# Designing a nanobody against an XRE family transcriptional regulator

The target, an XRE family transcriptional regulator or one domain of it: MKLTALAERTGNWWAIEVPEVPGLFTQVKRLGQVDAMVRDAAAALIGEPEDSFDVDIQPQIPETVAELIDHAKQLTEEAGKVQRNASMETKKAATLLQQEGMTVRDIGVVMGVSYQRISQILAD

The starting nanobody: QVQLVESGGGLVQAGGSLRLSCAASGFTFSDYAMAWYRQAPGKEREWVAAINPGSDRTKYADSVKGRFTISRDNAKNTVYLQMNSLKPEDTAVYYCYVFIYGGYWGQGTQVTVSA

Predicted complex (target, then binder):
């Protein structure tokens, strides 16, 4: 059974409401406690086992903050892609120089990277 | 030991009023949400009202909205249900409930509303 745990900040507590279970109105100090608390209360009120529920926790935060969080996640993902591409191009360059007979020490001078790092890149 | 003891039930004519009390002990009362439920003969137990620890949030079932008021006194470890404009369909055993790990019920108090 799917349960929606609507969590709203009130003072030092998170107030929890579960629309699918009329009267389930509880509270926790931390969002990490919501899943266990909702399962326990729902089991007591409905009479079904705690492991029969699928709890979806929905913290109620200002929309502007939610948008900033989503944008920050998007930027982090894009930065990861750029970093992976840079690593791939670095390996490609070091590999081509090695195929021309350059030592890892000379490749390091050309690429401005320590020869130890060139050795790691070529072993990958 | 968590204990909840309801009182204030009785026989009342339709249109009348009653005030139920639930005395709590064995836990830090001011930390937990409380609720009232009721069960009529041959029916499932149904939710009536709920109140958060700070009393700044209350919720009611549609069937009692505007007629019943839940309140609490954290200094007395007591939750109340003020029932006004009572109807025969409000006849039930009324139970107090605490949203604490494990969940706990009171013994119940009978409310009977005569036509």
């Amino acid at each position: 059974m799917k349960l929606t745990a609507l969590a709203e900040r009130t003072g030092n507590w998170w107030a929890i409401e579960v629309p699918e279970v009329p009267g389930l109105f509880t509270q926790v100090k931390r969002l990490g406690q919501v899943d266990a608390m909702v399962r326990d209360a729902a089991a007591a009120l409905i009479g079904e086992p705690e492991d029969s529920f699928d709890v979806d926790i929905q913290p109620q935060i200002p929309e502007t903050v939610a948008e900033l969080i989503d944008h920050a996640k998007q930027l982090t993902e894009e930065a990861g892609k750029v970093q992976r591409n840079a690593s791939m191009e670095t390996k490609k360059a070091a590999t081509l120089l090695q195929q021309e007979g350059m030592t890892v020490r000379d490749i390091g001078v050309v690429m401005g990277v320590s020869y130890q790092r060139i050795s790691q890149i070529l072993a990958d | 030991q968590v204990q909840l003891v309801e009182s204030g039930g009785g026989l009342v004519q339709a249109g009348g009023s009653l005030r139920l009390s639930c005395a709590a002990s064995g836990f830090t009362f001011s930390d937990y949400a409380m609720a009232w439920y009721r069960q009529a003969p041959g029916k499932e137990r149904e939710w009536v009202a709920a109140i958060n620890p700070g009393s700044d949030r209350t919720k009611y079932a549609d069937s009692v909205k505007g007629r019943f008021t839940i309140s609490r006194d954290n200094a007395k470890n007591t939750v109340y249900l003020q029932m006004n404009s009572l109807k025969p369909e409000d006849t039930a055993v009324y139970y107090c409930y605490v949203f604490i790990y494990g969940g706990y019920w009171g013994q119940g108090t009978q409310v009977t509303v005569s036509a």

The site spans the target's strands (E8, T10, W13, A15, E17, F25, T26, Q27), a loop (P22, G23, L24) and a helical surface (M37, D40, A41, A44, L45). Numbering is sequential along each chain and follows no antibody scheme.

Every structure and outcome here is computed, not measured. Each design is compared with the incumbent, the best design so far.

## 1. What does Y32->L + A50->D do?

The binder's Y32, in CDR1, grazes target Q27, and its A50, in CDR2, rests against target F25. The pair of edits is predicted to be strongly deleterious. No reliable pose emerges. A charge beside F25's ring may be costly, but either edit could be responsible.

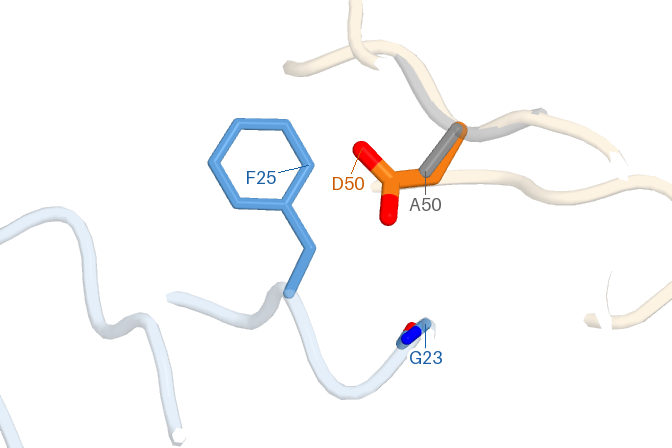
A50->D near target G23 and F25, laid onto the earlier design's pose, with the old side chain gray, the new one orange and target residues blue. Dashes in these pictures mark polar contacts in a single prediction; the text counts only contacts that most of the models share.

## 2. How does Y32->M + A50->L fare?

The same neighbors of target Q27 and F25 now both become aliphatic. The prediction is strongly deleterious, again without a dependable pose. Position 50 may have room only for a small residue, or Y32 may support its loop; these designs cannot separate the two.

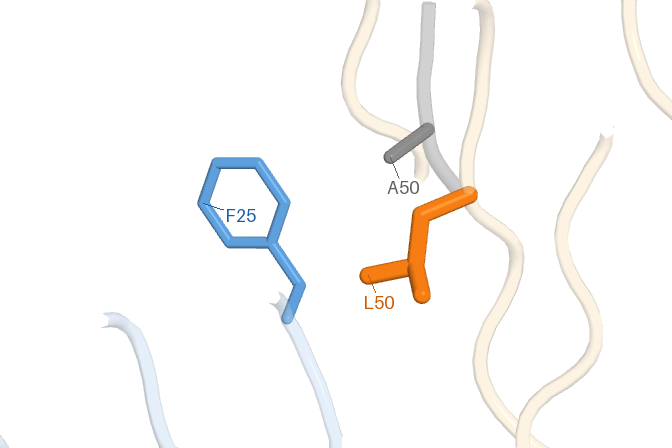
A50->L beside target F25.

## 3. What comes of N52->L + Y101->K?

N52, in CDR2, lies against target F25, and Y101, in CDR3, against target D40. Together the edits are predicted to be strongly beneficial, and this design becomes the incumbent. L52 reaches target A15, F25 and T26, while K101 only brushes D40. The binder's A33 also gains contact with T26, and its K59 with F25. Leucine plausibly suits this largely nonpolar patch better than an amide, though lysine near an acid may contribute too.

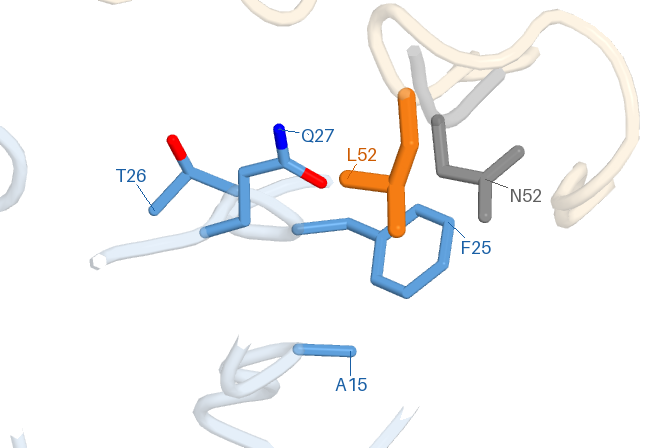
N52->L among target A15, F25, T26 and Q27.

## 4. What happens with I100->G?

I100, in CDR3, makes only glancing contact with target D40. The edit is predicted to be deleterious. Yet G100 and K101 form backbone hydrogen bonds to D40, and the binder's Y97 reaches target A44. These gains do not explain the result; isoleucine may help shape the loop.

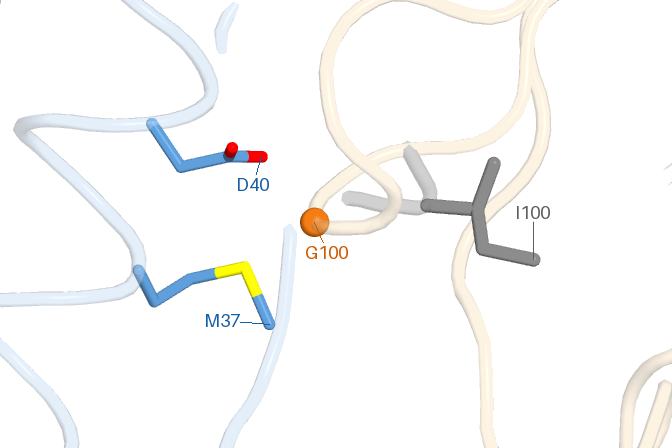
I100->G near target M37 and D40.

## 5. Does T58->K matter?

T58, in CDR2, skims target F25. The change is predicted to be neutral, so it is not kept. Lysine touches F25 just as lightly, suggesting a position at the rim of the interface.

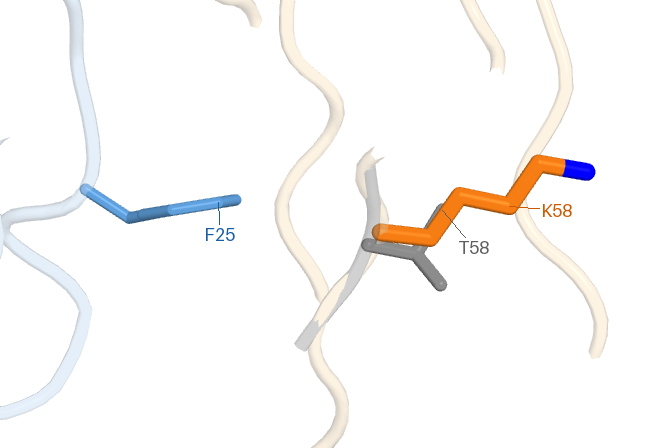
T58->K near target F25.

## 6. What follows from K59->T + F99->I?

K59, in CDR2, forms a salt bridge with target E17 and touches F25. F99, in CDR3, lies against target L24 and T26. This combination is predicted to be deleterious. T59 retains only F25, I99 trades its partners for A41, and the binder's R57 loses F25. Losing either the charge pair or the broad aromatic ring could account for it.

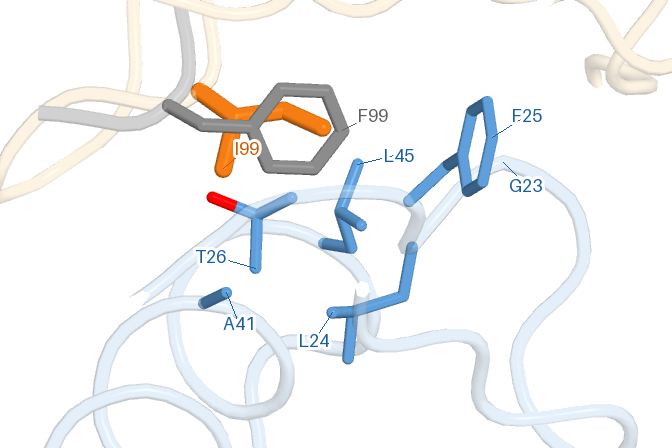
F99->I among target G23, L24, F25, T26, A41 and L45.

## 7. What is the effect of L52->G?

L52 nestles against target A15, F25 and T26. Removing its side chain is predicted to be deleterious. Glycine makes no lasting contact, and the binder's R57 loses its salt bridge to target E8. New contacts from R57 to A15 and from F99 to F25 apparently cannot replace leucine's packing.

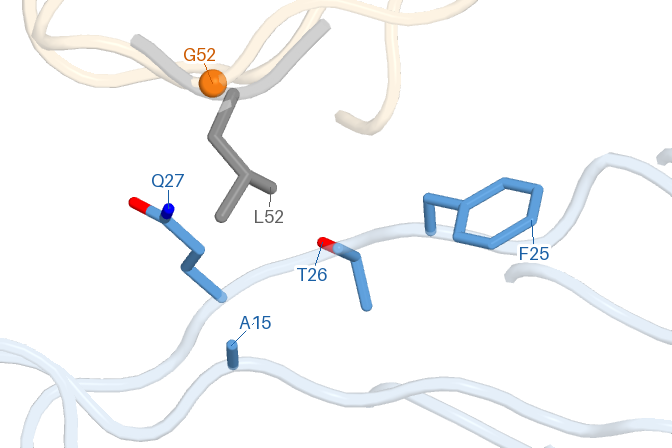
L52->G beside target A15, F25, T26 and Q27.

## 8. How does K59->W turn out?

K59 pairs with target E17 and leans on F25. The predicted effect is strongly deleterious. Tryptophan keeps F25 but gives up E17, while the binder's L52 and R57 lose F25 and its A33 loses T26. As with threonine, the salt bridge disappears, and the bulky ring probably displaces neighbors as well.

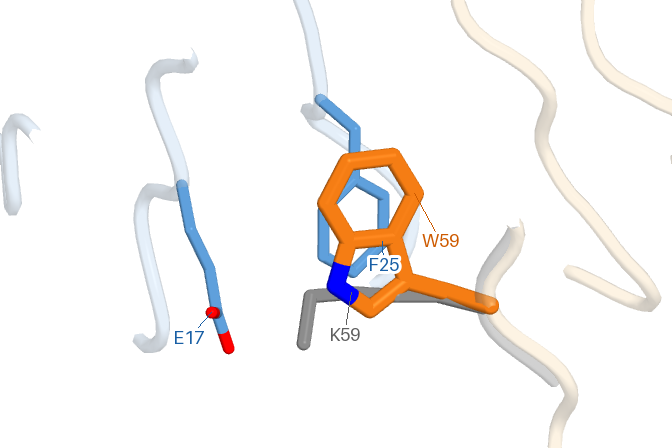
K59->W beside target E17 and F25.

## 9. Does G102->N change anything?

G102, in CDR3, makes a backbone hydrogen bond to target D40. Asparagine is predicted to be neutral, and glycine stays. The bond persists, presumably because it needs no particular side chain.

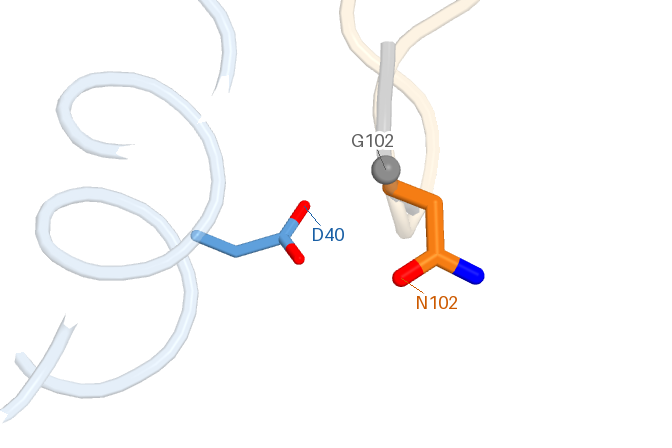
G102->N beside target D40.

## 10. What about I100->R?

I100 sits at the fringe of target D40. Arginine here is predicted to be deleterious. It remains just as peripheral and forms no salt bridge. Contacts offer no explanation, but the result, like that for glycine, fits a structural role for isoleucine.

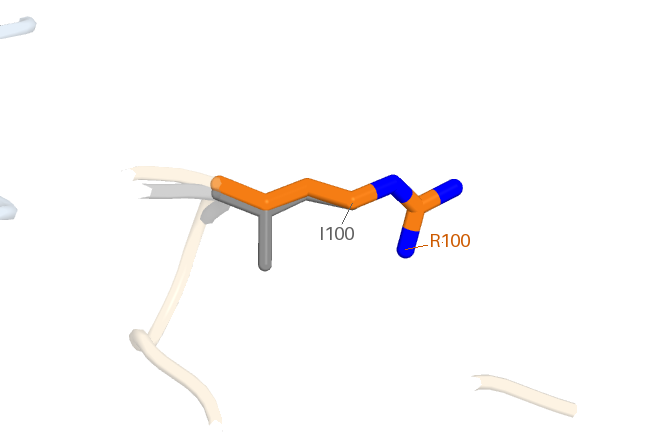
I100->R, with no target residue close enough to draw.

## 11. Where does L52->T lead?

L52 covers target A15, F25 and T26. Threonine is predicted to be strongly deleterious, and no trustworthy pose is found. Like glycine, it lacks leucine's nonpolar reach. Since it fares worse than glycine, its hydroxyl or its branching near the backbone may add a further penalty.

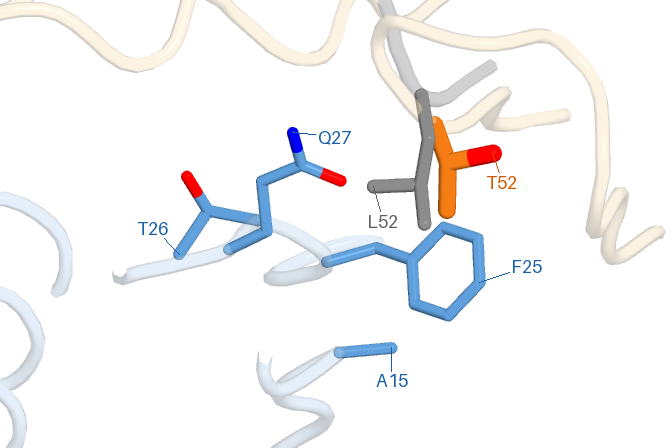
L52->T near target A15, F25, T26 and Q27.

## 12. What does T58->I bring?

T58 has only a faint contact with target F25. The edit comes out as neutral in the prediction and is dropped. Isoleucine gets no more involved, and the contacts that the binder's D31 gains with target W13 and Q27 bring no apparent advantage.

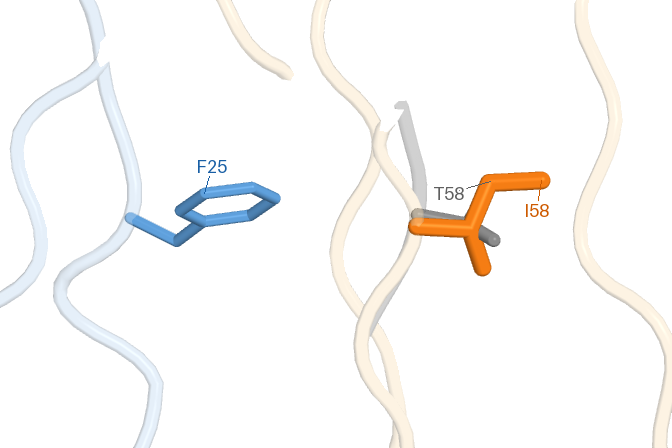
T58->I near target F25.

## 13. How does the interface respond to A33->Y?

A33, in CDR1, sits against target T26. Tyrosine is predicted to be strongly deleterious. It touches A15, F25, T26 and Q27, with a backbone hydrogen bond to Q27, and other contacts appear elsewhere. However, the binder's L52 loses F25 and T26, and its P53 loses Q27. The ring seems to compete for leucine's space, so added contacts need not mean a better fit.

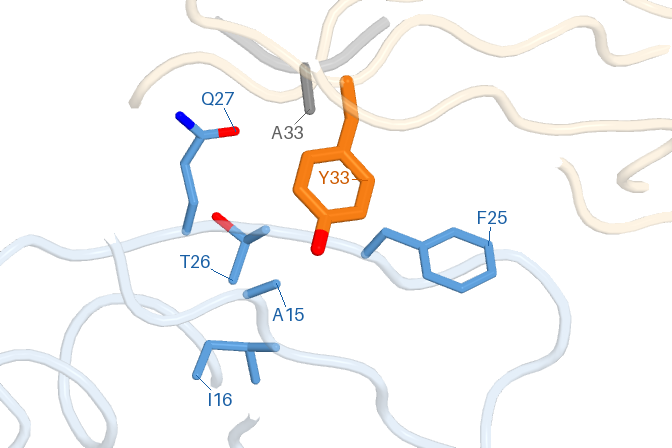
A33->Y among target A15, I16, F25, T26 and Q27.

## 14. What results from S55->G?

S55, in CDR2, has no persistent contact with the target. The edit is predicted to be beneficial and joins the incumbent. Glycine makes no steady contact either, so the interface does not explain the gain. It may ease the CDR2 turn by allowing backbone angles that serine disfavors.

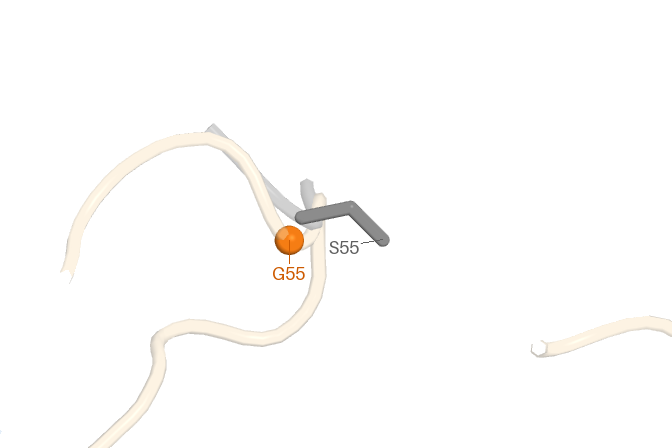
S55->G, with no target residue close enough to draw.

## 15. What does I100->G do alongside G55?

I100 still only grazes target D40. Once more, the edit is predicted to be deleterious. The backbone bonds to D40 and the contact of Y97 with A44 reappear, and F99 reaches target G23. The repeat supports a role for isoleucine that contacts do not capture.

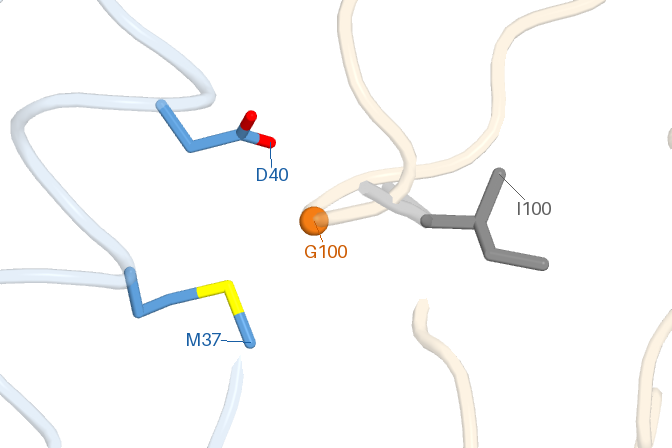
I100->G in the G55 design, near target M37 and D40.

## 16. What is the consequence of P53->G?

P53, in CDR2, rests on target Q27. Glycine is predicted to be beneficial, making this the new incumbent. G53 forms a backbone hydrogen bond to Q27. The binder's D31 engages W13 and Q27, and its L52 regains A15, although Y37 loses a hydrogen bond to the backbone of target P22. Unlike proline, glycine has a backbone NH and great flexibility, which may let the loop settle against the strand.

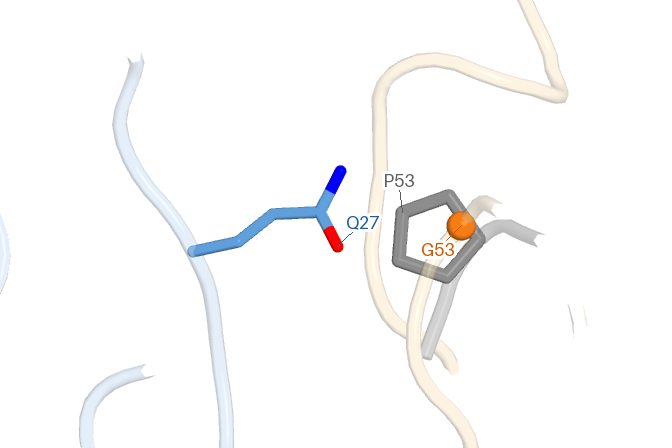
P53->G beside target Q27.

## 17. Does D31->E make a difference?

D31, in CDR1, lies against target W13 and makes a backbone hydrogen bond to Q27. The prediction for glutamate is neutral, so aspartate remains. Both interactions survive, suggesting that either acid fits.

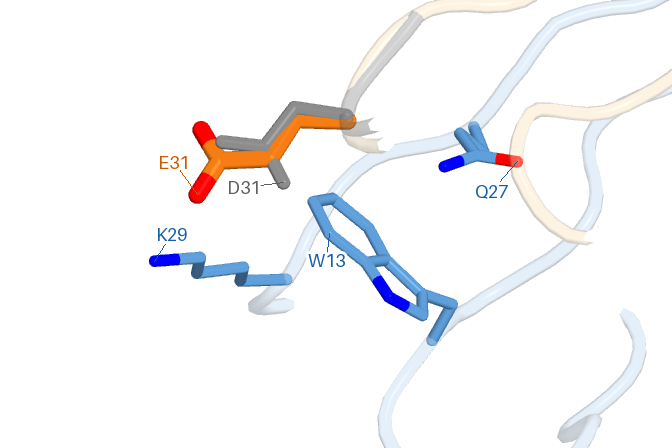
D31->E near target W13, Q27 and K29.

## 18. How does T58->F compare?

T58 lies at the edge of target F25. Phenylalanine is predicted to be neutral and is not adopted. Like lysine and isoleucine, it merely skims F25, so this side chain probably points away from the interface.

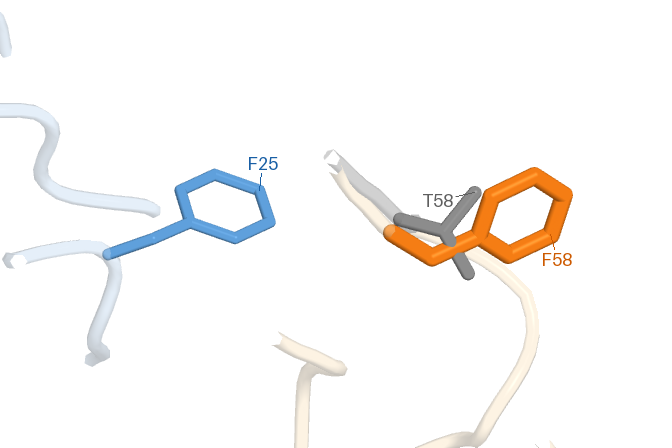
T58->F near target F25.

## Which design is best overall?

Design 16 is best, carrying N52->L + P53->G + S55->G + Y101->K. Its modelled interface is confident, and the edits together are predicted to be strongly beneficial relative to the start.

Its sequence: QVQLVESGGGLVQAGGSLRLSCAASGFTFSDYAMAWYRQAPGKEREWVAAILGGGDRTKYADSVKGRFTISRDNAKNTVYLQMNSLKPEDTAVYYCYVFIKGGYWGQGTQVTVSA

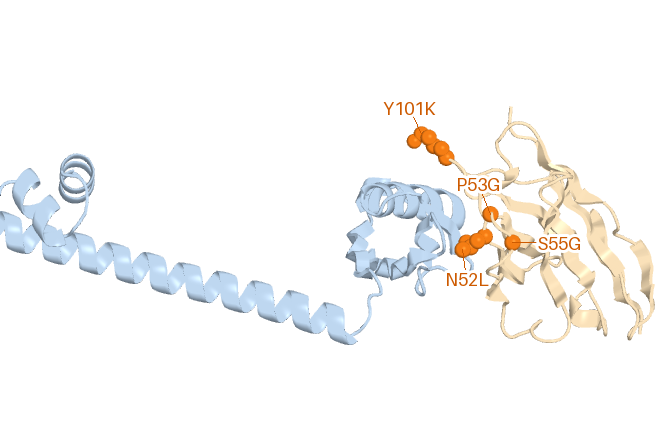
The final complex, with the target pale blue, the binder pale orange and the side chains that differ from the start as orange spheres.

## What does this target want from a binder?

The predictions favor close nonpolar packing around target A15, F25 and T26, with leucine at binder position 52 and a small residue at 33. Keeping A50 and Y32 looks prudent, though they were only changed together. Glycine is favored at 53, where the backbone bonds to target Q27, and at 55.

Positive side chains flank this patch in the model, with R57 meeting target E8 and K59 meeting E17. Either acid at 31 lies against W13. On the other side, F99 spans target L24, T26, A41 and L45, framework aromatics Y37, Y97 and W105 surround L45, and W47 covers P22 and G23. Position 102 makes a backbone bond to D40 as either glycine or asparagine, and position 58 tolerates varied chemistry.

The predictions disfavor tyrosine at 33, glycine or threonine at 52, tryptophan in place of the salt-bridging K59, and glycine or arginine in place of I100.